Student: The target is an avidin family protein from Sphingomonadaceae.

Target sequence: MPMTTKTLAALALLSTAALAQAAAPQKPLTGTWTTDFGSVRMIEGKQGEVSGTYDTDDGRITGSIANGVISGFWVESASDYTCDTARMGSRHWGRIRFELNSAGSGWTGIWSYCDYEYIVGNVWNGKRAD

Starting minibinder sequence: NMSPEDRKLYEVVKKEFEKVVKAYHAETDEQMKLLIAELAHHLHNFMRLLKAGIATPENLEEFQAERAEALRKIEEYAAQQ

A model of the two together, with the target as the first chain:
């Protein structure tokens, strides 16, 4: 009788561990990040779609992630440079490229205005806050 | 958020900033691009202080000195080309 009880407990523990391990993978980008331009909330879709929001001028991020690199755009309702063309209904936008570290705890990033090349020193670094 | 005075100053600096950003993207000399970027950052940093409503008379004086020095470096380098 004691051996049967221990065997059932061991099987239950193994089953619990296996289920927890199978559910462990999480989207590494999704979450809240403390960045050079304030808090950014990121969402990663199943196909690597990226969307984000931040407070500065109704800031939005749209793009994709592949191999730990986020490529896309920032879009705001106002900014210090007005583009010749619109994106998502705004002439206040630019490019971003964020590279996640291997731990998924931070990124180093750069940004531009419009579809221009990145300007030396335009950095947008982040650290996971949650 | 900005006072009328700060908004007027912001718009003046913004016009210069837009020209400087365009000059950066038109420039092909790597050293000149670094000097132009320095000027652009001084302009942008001061615009951010104005927009946040926290620019002080000391910030204005510092900005004017930084801008003048960045322009001097650009002019000096251009003369050596």

Tutor: All the structures and binding effects here are computed, and would need experiments to confirm them.

Student: How does F17Y/E18Q affect the binder's recognition of the target?

Tutor: Predicted recognition improves greatly. Y17 keeps the ring against target D80 and Y113, and its added hydroxyl allows a hydrogen bond to Y113. Q18 still lies against target Y81 and gains a hydrogen bond to the D80 backbone. Shedding a negative charge near that aspartate may also help. Elsewhere, binder R48 gains a bond to the target's D36 backbone, while binder H44 loses one to Y113. This becomes the running best.

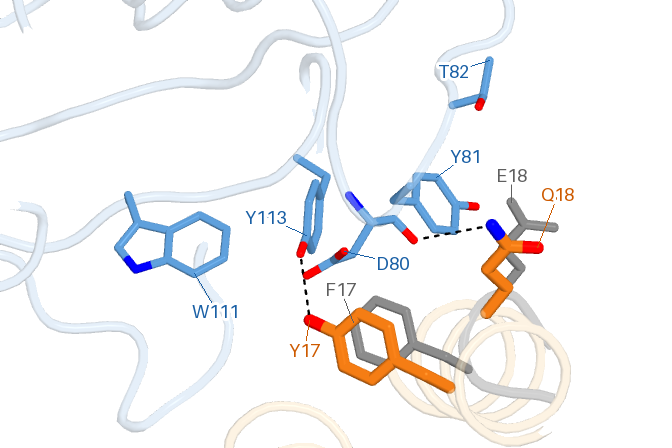
F17Y/E18Q near target D80, Y81 and Y113, with old side chains gray, new ones orange and target residues blue. Here and below, any dashes link polar atoms that lie close in one sampled model; a bond that most other predictions lack is treated as absent in the text.

Student: What is the expected outcome of H25L/H41N?

Tutor: Probably improved binding. L25 keeps target Y116 and E117 but loses I119. The smaller N41 preserves the hydrogen bond to the target's V120 backbone and gives up N122. Binder A37 now meets target V120, and binder H44 trades packing against target D80 for F37, so the helix may sit more comfortably. Both changes carry forward.

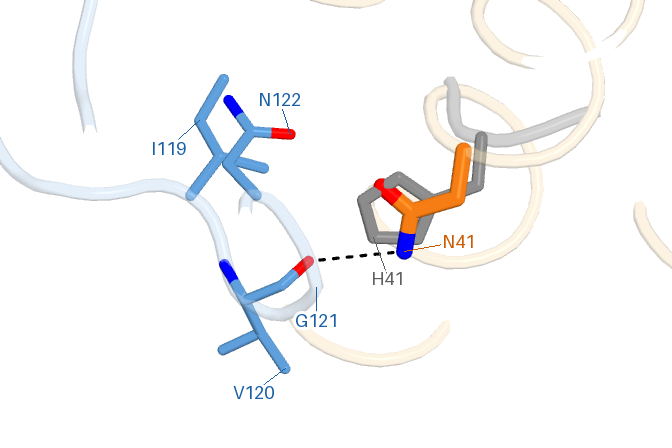
H41N beside target V120, G121 and N122.

Student: How should Q18F/H44W rank against the running best?

Tutor: Far below it in predicted binding, with no reliable placement on the target. Phenylalanine cannot make Q18's hydrogen bond to the target's D80 backbone, and tryptophan may be too bulky for H44's place against target F37 and W111. Either could be responsible.

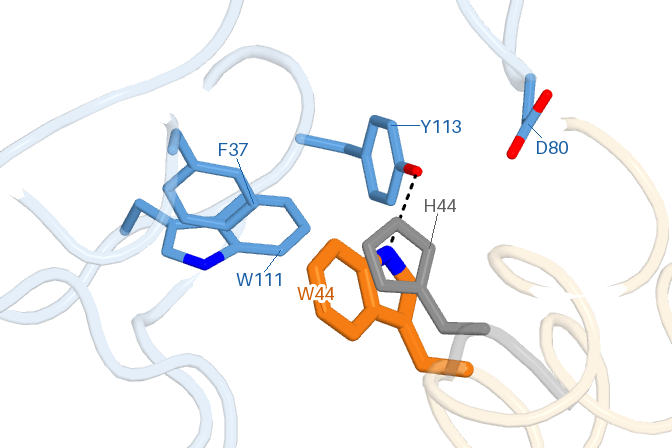
H44W among target F37, D80, W111 and Y113.

Student: Does the L25M/N41T mutant lose affinity?

Tutor: Yes, predicted affinity falls. M25 adds a contact with target I119, but T41 only grazes V120 and G121, losing the backbone hydrogen bond. Threonine's short, branched side chain may not reach that loop. Binder H44 also shifts its packing from target F37 to D80.

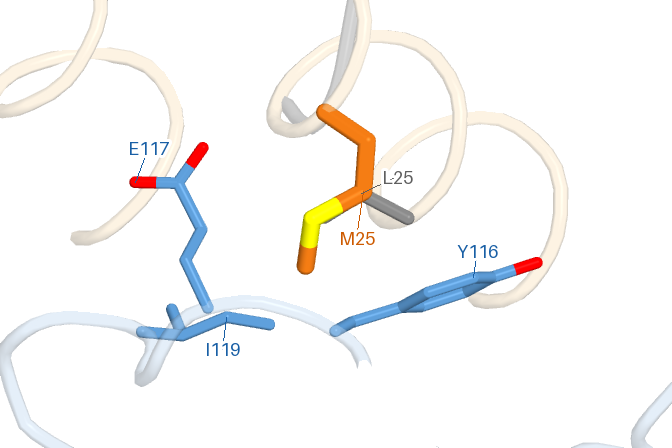
L25M beside target Y116, E117 and I119.

Student: With Y10Q/K22E, does the binder become less sticky?

Tutor: Yes, it is predicted to be much less sticky. Y10's hydrogen bond to target D80 dwindles to a faint contact with Q10. Binder H44 also loses its bond to D80, and V21 its contact with target Y113. E22 gains a hydrogen bond to target Y81, but its negative charge may suit this acidic site poorly.

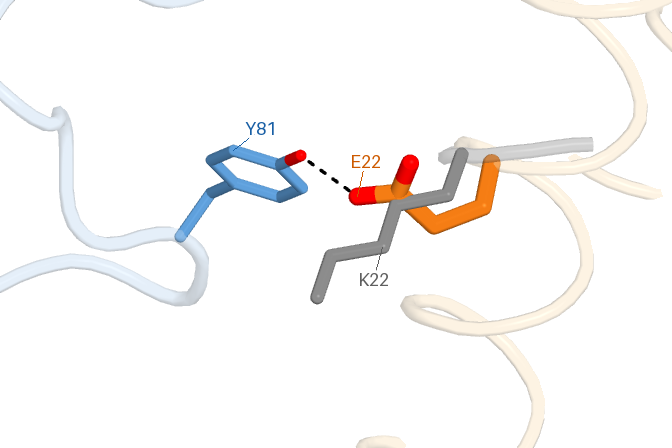
K22E beside target Y81.

Student: Is L25A/H44I worse at binding than the running best?

Tutor: Yes, far worse in the prediction, which finds no dependable binding arrangement. Alanine probably falls short of target Y116 and E117, which leucine reaches. Isoleucine replaces the flat ring facing target F37 and W111 with a branched chain that may fit them less well.

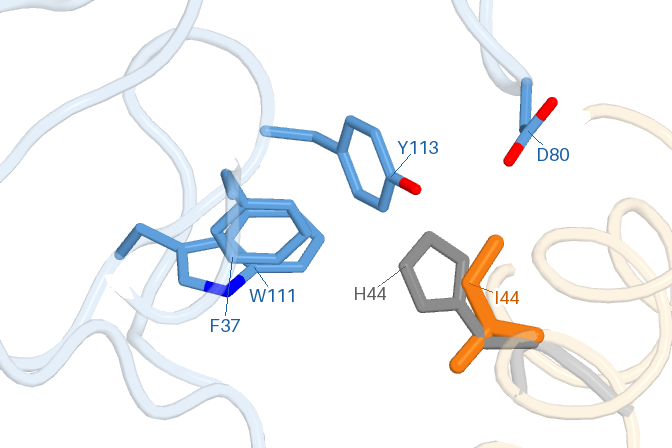
H44I overlaid on the earlier design's pose, near target F37, D80 and W111.

Student: What does K51A/G53K do to recognition?

Tutor: Predicted recognition suffers badly, and the binder's position becomes uncertain. Alanine removes K51's salt bridge to target D80. G53 has no lasting target contact, but it sits in a binder loop that may need glycine's flexibility.

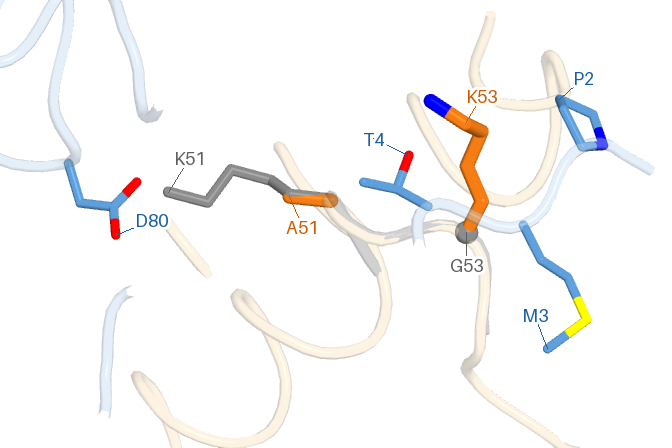
K51A/G53K overlaid on the earlier design's pose, with target P2, M3, T4 and D80.

Student: What outcome is expected from Y17F/N41H?

Tutor: Probably much weaker binding. Both positions revert to their starting residues. F17 still touches target D80 and Y113 but loses the hydrogen bond to Y113, while H41 keeps the V120 backbone bond and regains N122. Binder V21 and K22 lose target Y113 and Y81, respectively. This suggests that Y17's hydroxyl matters, though the pair does not isolate it.

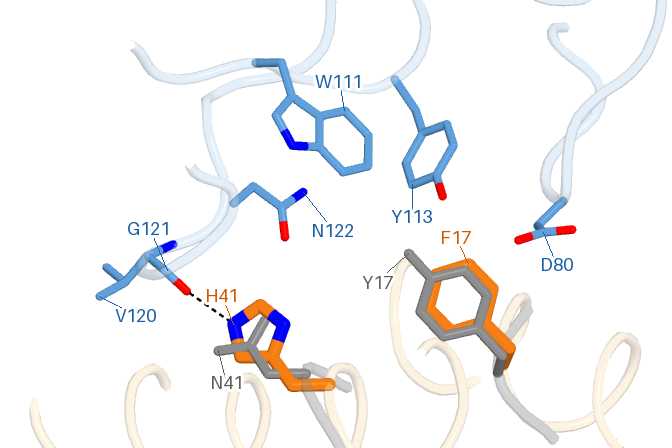
Y17F/N41H with target D80, Y113, V120 and N122.

Student: Where does K22F/L25R rank against the running best?

Tutor: Far below it in modelled binding, and no trustworthy complex emerges. In the running best, K22 rests against target Y81, and L25 against Y116 and E117. An aromatic ring near tyrosine and an arginine near glutamate both sound plausible, so these contacts do not explain the drop.

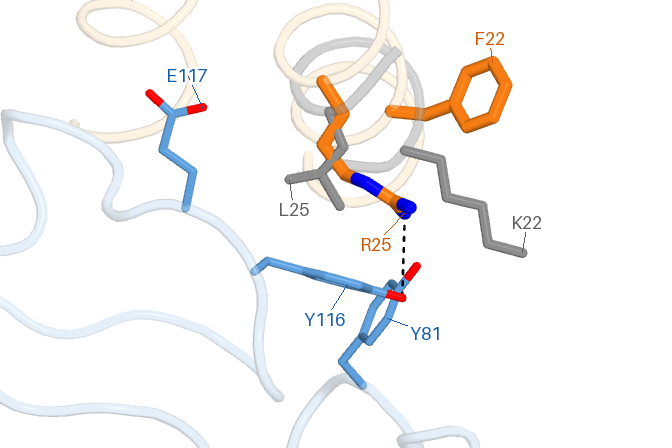
K22F/L25R beside target Y81, Y116 and E117.

Student: Does Q18V/A37Y lose affinity?

Tutor: Yes, a large loss is predicted, with no settled binding geometry. Valine cannot supply Q18's hydrogen bond to the target's D80 backbone. Binder A37 sits directly against target V120, where a tyrosine may simply lack room.

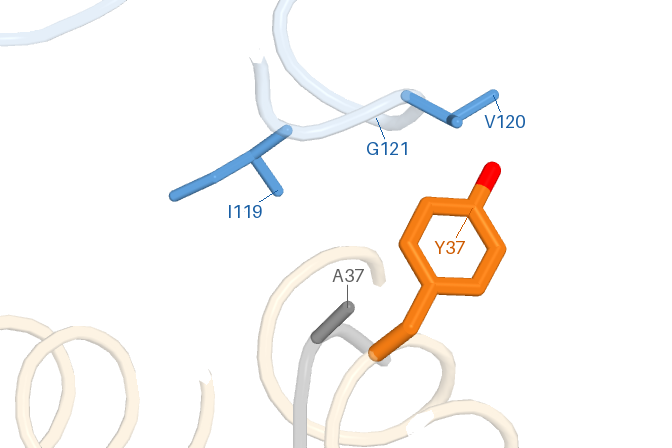
A37Y beside target I119, V120 and G121.

Student: Does K19M/V21M make the binder less sticky?

Tutor: Yes, far less in the prediction, and its placement is unclear. K19 makes no consistent target contact, whereas V21 nestles among target Y81, Y113 and I119. A longer methionine might crowd that hydrophobic spot, although K19M could contribute too.

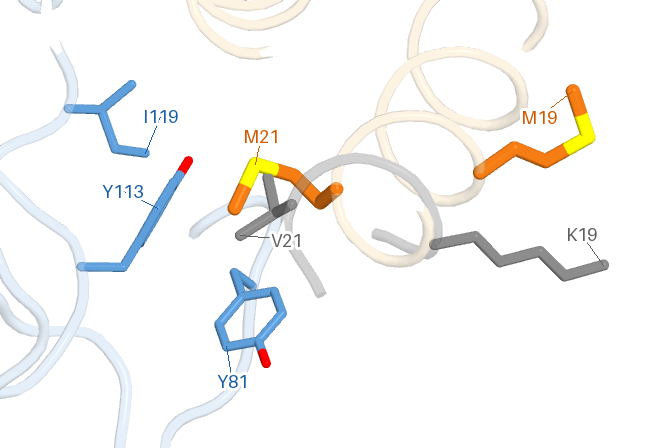
K19M/V21M with target Y81, Y113 and I119.

Student: Is N1M/R48V worse at binding than the running best?

Tutor: No, predicted binding is about equivalent, and the changes are not kept. Neither residue at position 1 engages the target steadily. V48 loses arginine's hydrogen bond to the target's D36 backbone and only brushes F37. Binder H44's bond to target D80 disappears too, so both bonds look dispensable.

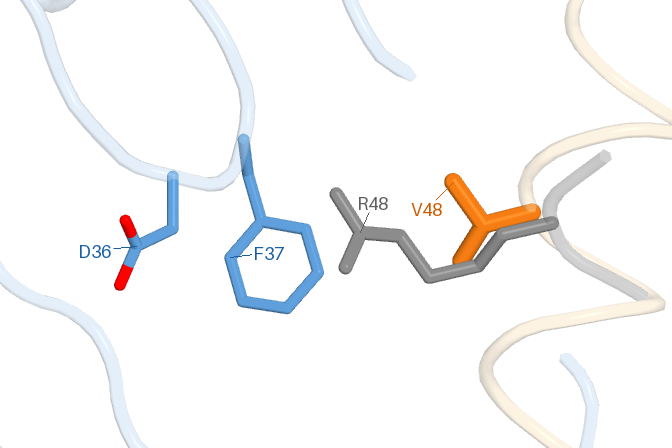
R48V beside target D36 and F37.

Student: How does L34F/N41S affect recognition?

Tutor: Computed recognition suffers greatly, leaving no convincing bound structure. Both original residues meet target V120, L34 by packing and N41 through a bond to its backbone. Phenylalanine may be too large for the first role, or serine too short for the second.

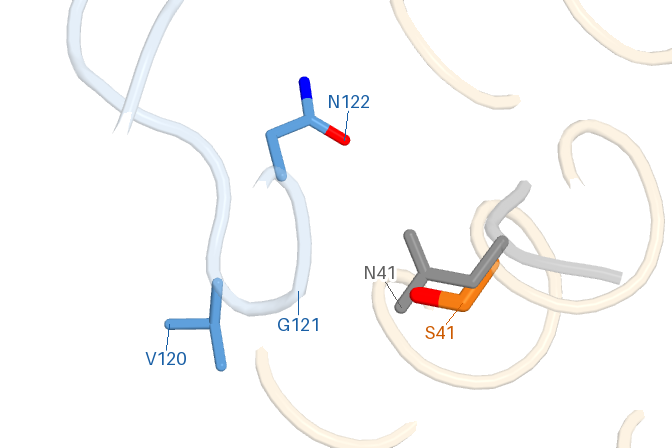
N41S beside target V120, G121 and N122.

Student: What should I expect from K22F/L25H?

Tutor: Probably diminished binding. F22 makes only glancing contact with target Y81, where lysine lies against the ring. H25 adds target I119, but binder H44 loses target F37. This mutant differs from K22F/L25R only at position 25, so histidine appears better tolerated there than arginine.

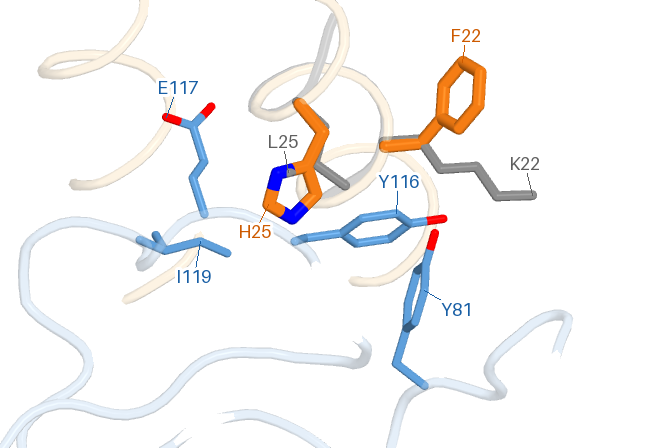
K22F/L25H with target Y81, Y116, E117 and I119.

Student: How should N41Q/H44F rank against the running best?

Tutor: Above it in predicted binding. The longer Q41 exchanges the bond to the target's V120 backbone for hydrogen bonds to the G121 backbone and to N122. F44 gives up histidine's bond to target D80 but stays against F37 and W111, aromatic residues that plausibly prefer a nonpolar ring. Either change may drive the gain, and both join the running best.

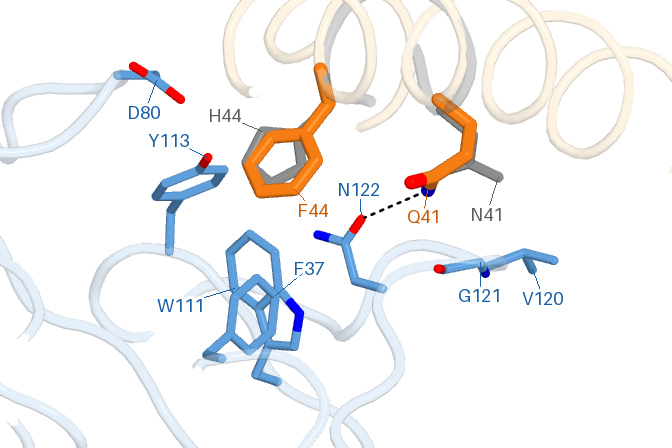
N41Q/H44F with target F37, W111, G121 and N122.

Student: Does Q18V/F44G lose affinity?

Tutor: Yes, predicted affinity drops sharply, and the binder cannot be placed reliably. Valine again removes the side chain that bonds to the target's D80 backbone. Glycine leaves nothing to fill the space by target F37 and W111, and may also destabilise the binder's second helix.

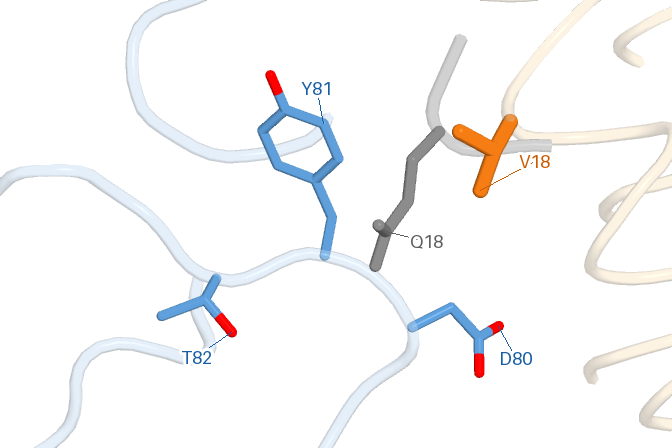
Q18V beside target D80, Y81 and T82.

Student: With K33H/K51H, is the binder less sticky?

Tutor: Yes, it is expected to be much less sticky, with no well-defined complex. K33 and K51 form salt bridges with target E117 and D80, respectively. Histidine is shorter and mostly uncharged at neutral pH, so it probably replaces neither.

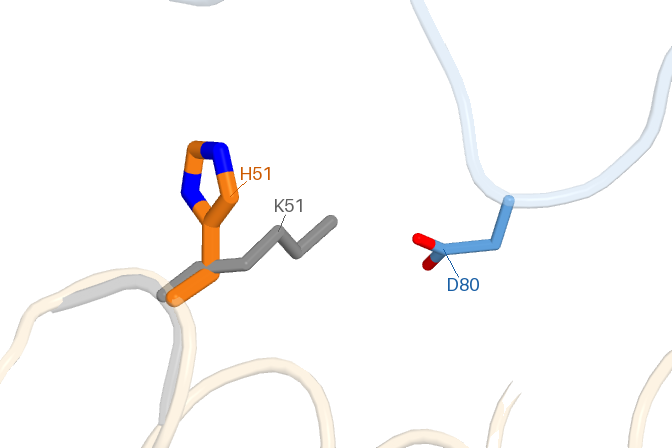
K51H overlaid on the earlier design's pose, beside target D80.

Student: Is L25I/Q41L worse at binding than the running best?

Tutor: No, it is predicted to be about equivalent, so the running best stands. I25 keeps leucine's contacts with target Y116 and E117. L41 loses glutamine's hydrogen bonds and scarcely reaches target G121. The contacts do not explain why this costs so little, which cautions against treating those bonds as essential.

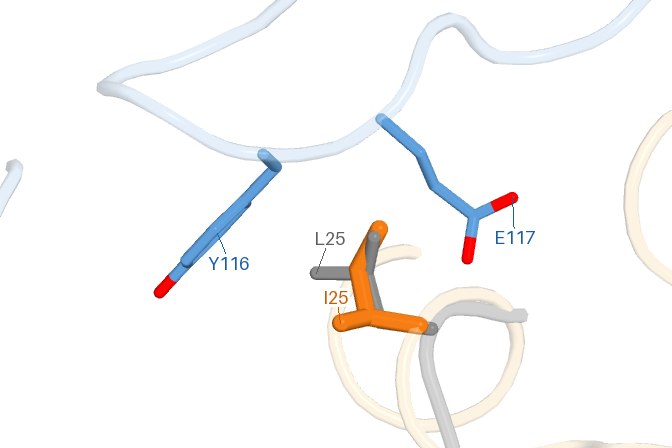
L25I beside target Y116 and E117.

Student: Which design is best overall?

Tutor: The one carrying F17Y/E18Q/H25L/H41Q/H44F. Its interface is confidently modelled, and it is predicted to bind far better than the starting design.

Final sequence: NMSPEDRKLYEVVKKEYQKVVKAYLAETDEQMKLLIAELAQHLFNFMRLLKAGIATPENLEEFQAERAEALRKIEEYAAQQ

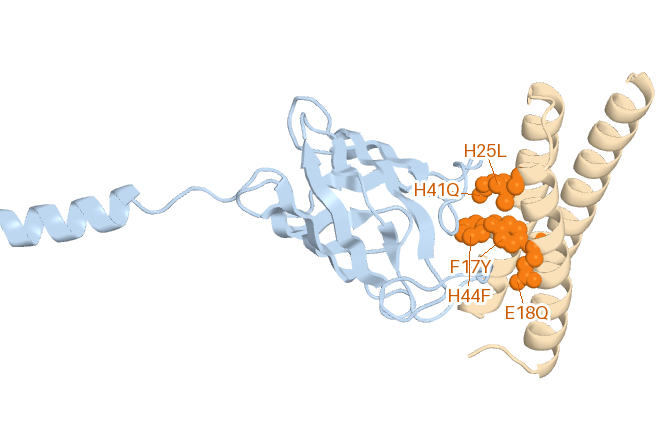
The whole final complex, with the target pale blue, the binder pale orange and side chains that differ from the start as orange spheres.

Student: What does this target want from a binder?

Tutor: The predictions favor a binder that surrounds target D80 and its aromatic neighbours. On the first helix, that means tyrosines at 10 and 17 to hydrogen-bond with target D80 and Y113, a neutral glutamine at 18 for the D80 backbone, a compact valine at 21 and lysine at 22 along Y81. Binder Y24 bonds to the target's V120 backbone, and leucine or isoleucine at 25 covers Y116 and E117.

On the second helix, they favor lysines at 33 and 51 opposite target E117 and D80, leucine at 34 and a small alanine at 37 against V120, and phenylalanine at 44 against target F37 and W111. Glutamine suits position 41, though leucine appears tolerated, and R48 looks replaceable.

They disfavor mutants that remove the salt bridges or the hydrogen bonds from 10, 17 and 18, add bulk at 21, 34 or 37, or put arginine at 25, serine or threonine at 41, or tryptophan, isoleucine or glycine at 44. Because the changes come in pairs, these preferences for single positions remain inferences.